User: The target is a short-chain dehydrogenase from Pseudomonas.

Target sequence: MPDMIPLTTLSQPHEDVLYVNLQAPVDHLMGTAERRLESLSVLLRLLEDSADEMPMPLGVARLSASLAPLLEEARQLYELAERKARQVQAGA

Starting minibinder: SLEELLEKYLKIPAKSPSEFAEQLRKLRSALKSERKKHRNKIKELLAEALENRDEYPEEAAEVEAEMAAEAN

Backbone model:
């Protein structure tokens, strides 16, 4: 498994700036993914609490596009954490 | 699955602020469920690695260190 993997292209237009460090322990990868989901949850709660004050839902597609990088980063981090955990299991 | 959540809950434009808030609440609930599923899967994989520690002591020590770091 390579030591560094580029972060998802949803979070950067080019693959040469942000990387996931696979030398990090599994719990660091998992915790980083969970932080993304926690941030999403906080943002969604704030939007839910402010729904009556929001500009009309014309921006639903824009909202989805703005949240997608956080979600895809979490998905990528969970996938890599799971992949690393499988290698430890199998690396015998 | 995480990649399907935005399409499932935010694909259809809300017709009212009340419907929008409900879509957001359902998405938050789904995120919590997905977080638990991934955490449990990873814990299951690490636990299985520890069960093999007698045959693979170096790999087991690595798993123990990662689980200890998680506890911190």
């Amino acid at each position: 498994m390579p030591d560094m993997i580029p972060l998802t292209t949803l979070s950067q237009p080019h693959e040469d700036v942000l990387y996931v460090n696979l030398q990090a322990p599994v719990d660091h990868l998992m915790g980083t993914a969970e932080r993304r989901l926690e941030s999403l949850s906080v943002l969604l709660r704030l939007l839910e609490d402010s729904a009556d004050e929001m500009p009309m839902p014309l921006g639903v597609a824009r909202l989805s596009a703005s949240l997608a990088p956080l979600l895809e980063e979490a998905r990528q981090l969970y996938e890599l954490a799971e992949r690393k955990a499988r290698q430890v299991q199998a690396g015998a | 699955s995480l990649e399907e959540l935005l399409e499932k809950y935010l694909k259809i434009p809300a017709k009212s602020p009340s419907e929008f808030a409900e879509q957001l609440r359902k998405l938050r609930s789904a995120l919590k469920s997905e977080r638990k599923k991934h955490r449990n899967k990873i814990k299951e994989l690490l636990a299985e690695a520890l069960e093999n520690r007698d045959e693979y002591p170096e790999e087991a020590a690595e798993v123990e260190a990662e689980m200890a770091a998680e506890a911190n």

All structures and binding outcomes here are computed by a model rather than measured.

What does E48V do in the binder's second helix?

Expert: Computed binding goes up, and this candidate becomes the baseline. Binder E48 hydrogen-bonds to target Q89, whereas valine rests against Q89 and A92. A small nonpolar group seems to suit this end of the target.

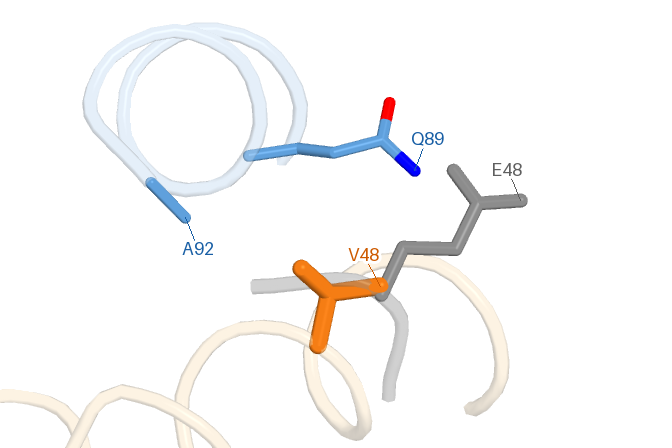
E48V by target Q89 and A92, with the old side chain gray, the new one orange and target residues blue. Each close-up shows one of several predicted models, with close polar atoms joined by dashes; the text goes by what most predictions agree on, which may be fewer bonds.

User: And E66K, in the third helix?

Expert: Computed binding goes down, so the swap is dropped. Binder E66 has no stable partner, and lysine only grazes target D27. These contacts don't explain the decline.

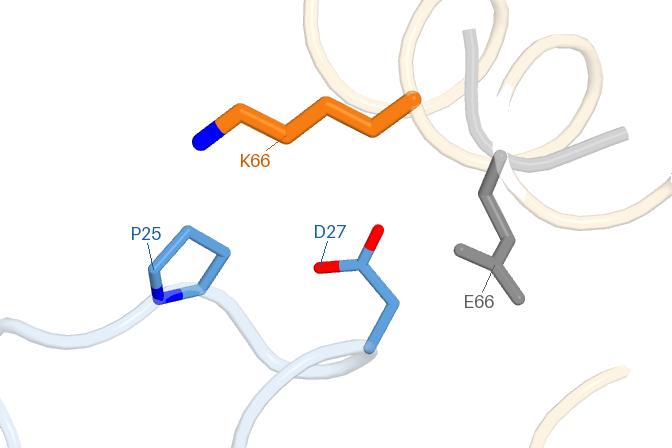
E66K with target P25 and D27.

User: What about L27E with L31K, in the second helix?

Expert: This candidate is far less likely to bind, by the model. The leucines lie against target L44 and L40, and without them the binder cannot be placed reliably. Charges on this hydrophobic patch are probably costly.

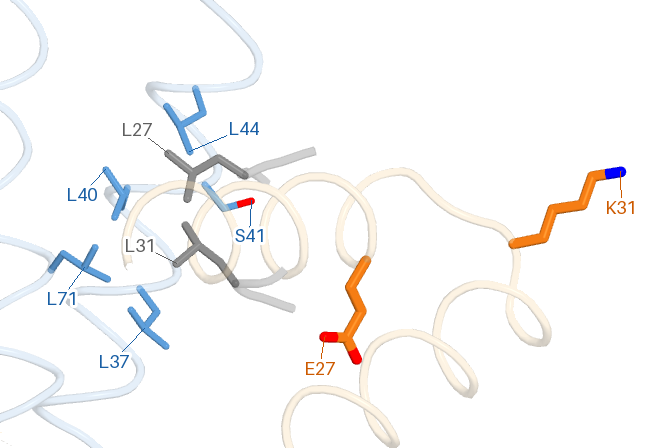
L27E and L31K, overlaid on the earlier pose, near target L40 and L44.

User: L6M in the first helix, with R35Y in the second?

Expert: Computed binding goes down sharply. In the baseline, L6 touches target A68 and L71, while binder R35 meets target E34 and forms a salt bridge with E38. The candidate's placement is uncertain, and neither swap can be blamed alone.

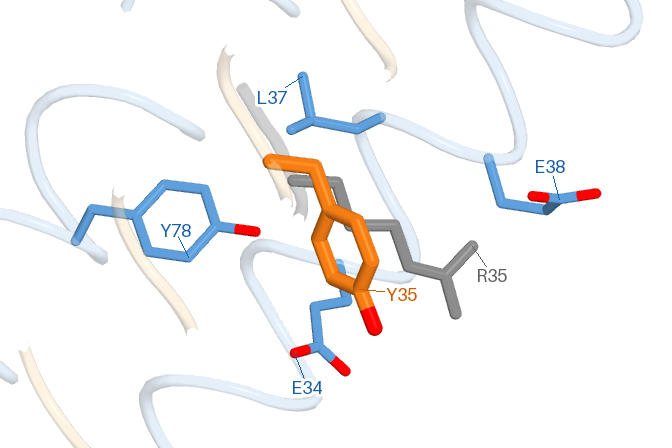
R35Y with target E34, L37, E38 and Y78.

User: How do A21I and H38K fare in the second helix?

Expert: They make the design less likely to bind, by the model. Isoleucine turns a glancing contact into packing against target A51 and M54, while lysine keeps histidine's contact with target Y78 and adds a salt bridge to E82. These apparent gains leave the decline unexplained.

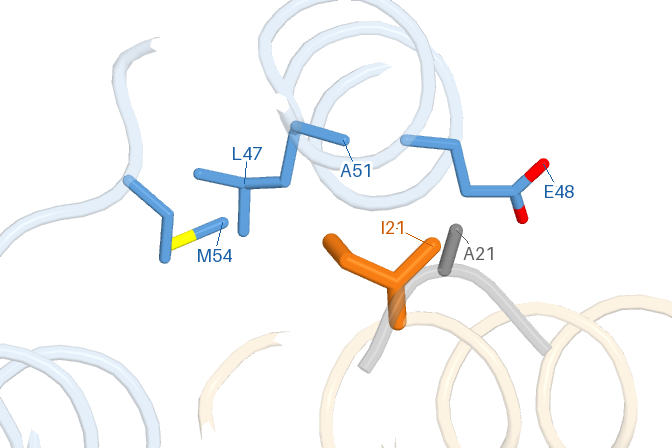
A21I near target A51 and M54.

User: What happens with E62S, in the third helix?

Expert: Computed binding goes up, and the swap joins E48V in the baseline. Binder E62 holds a negative charge beside target D27. Serine keeps the contact without the charge, which probably relieves repulsion.

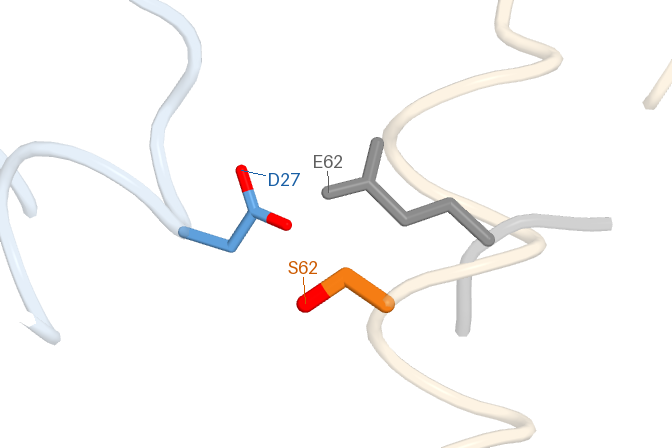
E62S beside target D27, with the old binder overlaid on the new pose.

User: L2F in the first helix, plus E59W in the third?

Expert: By the model, the pair is far less likely to bind. Phenylalanine retains target L71, R75 and Y78 but trades A74 for L37. Tryptophan retains target V88 and adds A85, while binder L46 and V48 lose contact with target V88 and A92, respectively. Either bulky ring might disturb the fit.

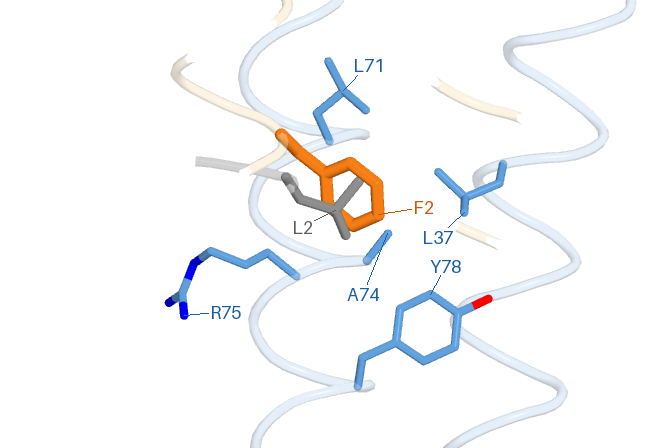
L2F among target L37, L71, A74, R75 and Y78.

User: R35V by itself?

Expert: Computed binding is about the same, so R35 stays. Valine gives up salt bridges to target E34 and E38 but sits against E34 and L37. Nonpolar contact may offset the lost charge pairing.

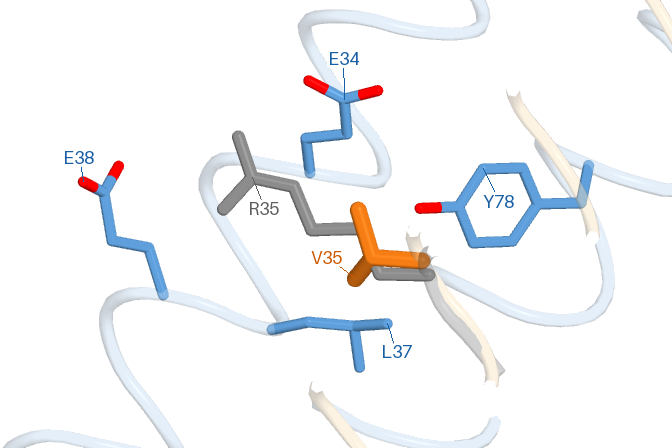
R35V near target E34, L37 and E38.

User: What about L27F with E66I?

Expert: This candidate is more likely to bind, by the model, and both swaps enter the baseline. Phenylalanine covers target L44, as leucine does. Isoleucine reaches target D27 and M30, where glutamate has no lasting contact, and binder H38 gains a hydrogen bond to target E82. Added hydrophobic packing plausibly helps, though the swaps' contributions can't be separated.

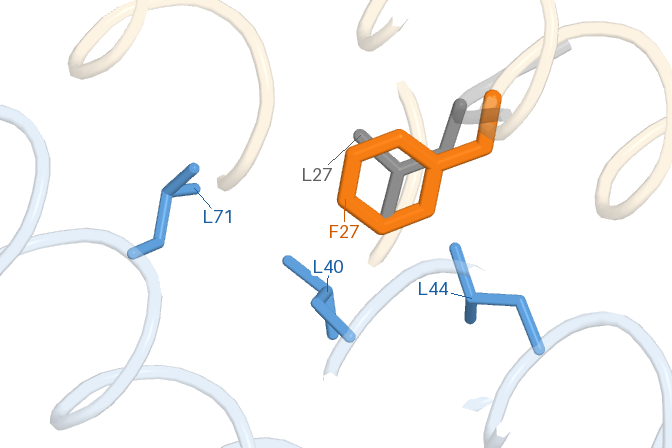
L27F with target L40, L44 and L71.

User: E3N, in the first helix?

Expert: Computed binding holds roughly steady, and the baseline keeps E3. Both side chains lean on target R75, suggesting that this contact doesn't need a negative charge.

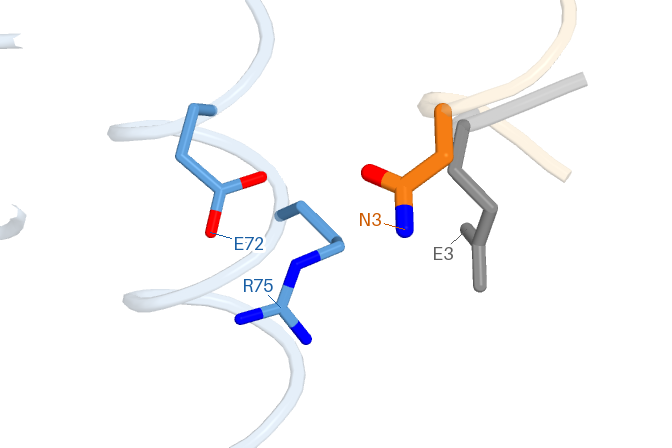
E3N with target E72 and R75.

User: And L2M?

Expert: There is little change in computed binding, so L2 remains. Methionine touches the same target residues as leucine: L37, L71, A74, R75 and Y78. A flexible hydrophobic chain of similar size appears to fit equally well.

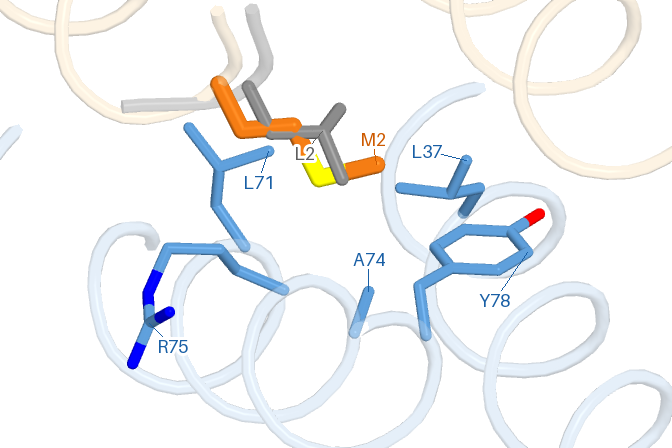
L2M among target L37, L71, A74, R75 and Y78.

User: How about R35Y with E58D, a third-helix swap?

Expert: Computed binding goes down. Tyrosine still touches target E34 but cannot form arginine's salt bridge. The shorter aspartate loses glutamate's contact with target P25 and its salt bridge to K84. Since R35V is tolerated, E58D is a reasonable suspect, but tyrosine's bulk may also matter.

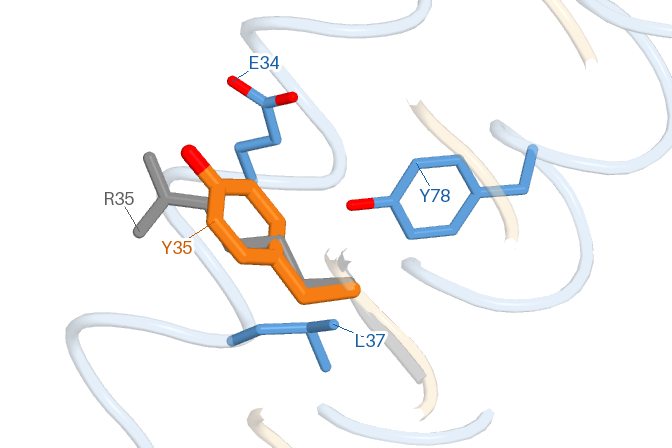
R35Y near target E34, L37 and Y78.

User: R25K, in the second helix?

Expert: The candidate is about as likely to bind, by the model, and isn't kept. Arginine and lysine are both positive and only brush target E48, so little changes at the interface.

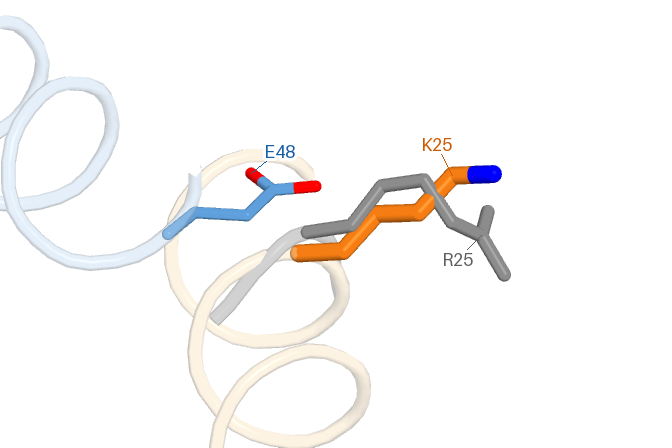
R25K beside target E48.

User: R25E together with I42E, on that same helix?

Expert: Computed binding goes down steeply. Binder E25 brings a like charge near target E48. At binder position 42, glutamate keeps target M30 but loses E82, and binder H38's hydrogen bond to that residue disappears too. Repulsion from acidic target surfaces is a likely cause, at either site or both.

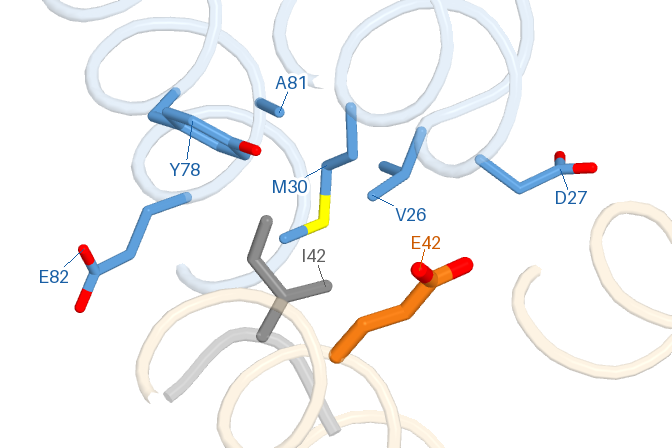
I42E near target D27, M30, Y78 and E82.

User: What does R28K do, also in the second helix?

Expert: It leaves computed binding essentially unchanged, and R28 stays. Lysine loses target S41 but preserves the contacts with L44 and R45 and the salt bridge to target E48. Either positive side chain seems adequate.

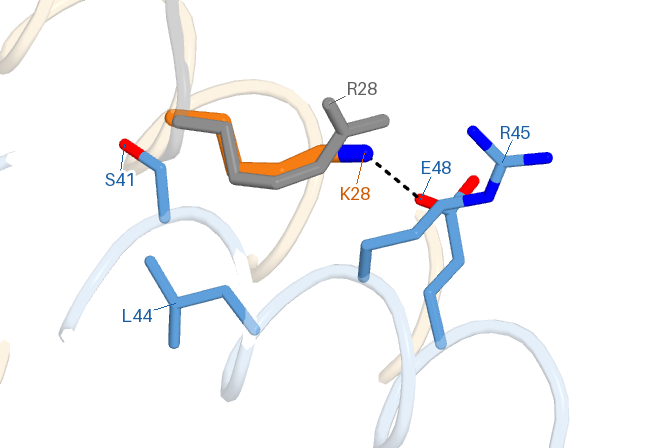
R28K with target S41, L44, R45 and E48.

User: And R39K, further along?

Expert: Computed binding is about level, so the baseline stands. Lysine keeps arginine's contact with target M30 without the salt bridge to E34, suggesting that this bridge adds little.

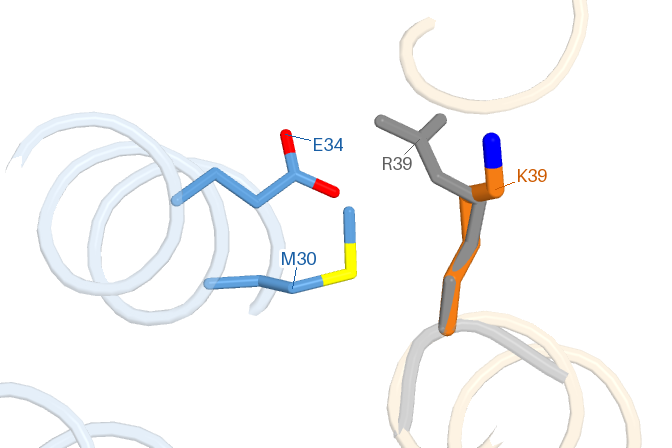
R39K with target M30 and E34.

User: L45F in the second helix, with S62E?

Expert: The model rates this candidate less likely to bind. Phenylalanine keeps target A85 and R86 but shifts from E82 to Q89. Glutamate gains contacts with target P25 and V26, including a backbone hydrogen bond, yet replaces serine's hydrogen bond to D27 with a like charge. That fits the earlier E62S result, although L45F may contribute.

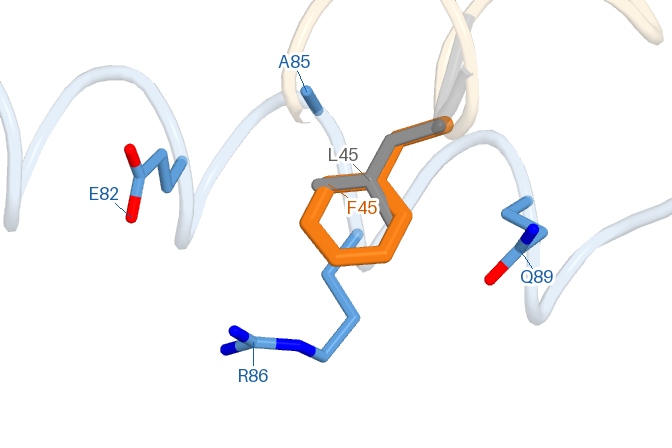
L45F with target E82, A85, R86 and Q89.

User: Y56N, in the loop before the third helix?

Expert: Computed binding goes down, so Y56 is retained. Tyrosine lies against target V88 and hydrogen-bonds to the backbone of G91. Asparagine scarcely reaches V88 and is probably too short to do both jobs.

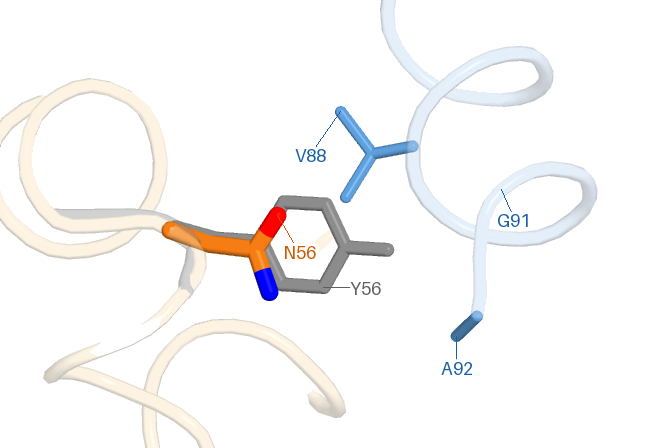
Y56N near target V88, G91 and A92.

User: Which design is best overall?

Expert: The baseline carrying L27F, E48V, E62S and E66I. By the model, it is far more likely to bind than the starting design, and its interface is predicted with confidence.

Final sequence: SLEELLEKYLKIPAKSPSEFAEQLRKFRSALKSERKKHRNKIKELLAVALENRDEYPEEAASVEAIMAAEAN

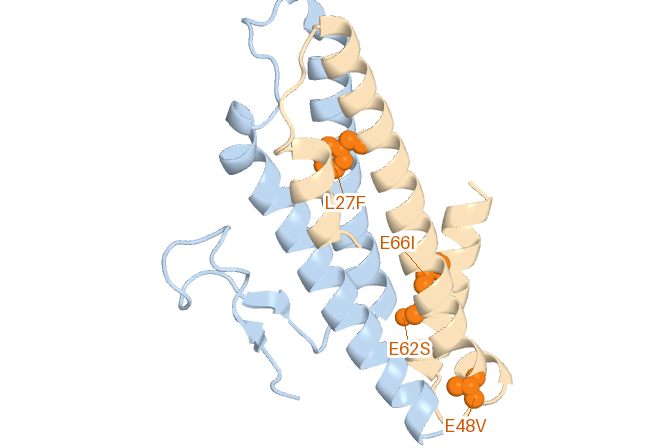
The final complex, with the target pale blue, the binder pale orange and changed side chains as orange spheres.

User: What does this target want from a binder?

Expert: The predictions favor extended hydrophobic contact. Binder L2, L6, F20, L24, F27 and L31 cover a leucine-rich surface that includes target L40, L44, L47 and L71. Binder I42, L45, L46, V48 and I66 continue the packing around target M30, A85, V88 and A92, while binder Y56 supplies both a ring and a hydrogen bond.

Near target D27, they favor uncharged side chains, such as a small polar one at binder position 62. Binder position 28 pairs with target E48 through either arginine or lysine, and binder E58 may need its length to reach target K84. The salt bridges from binder R35 and R39 each look dispensable.

The predictions argue against charges at binder positions 27 and 31, acids facing target D27, E48 or E82, and large rings at binder positions 2, 35, 45 and 59. Most of those warnings come from paired swaps, so they are less certain for any single position.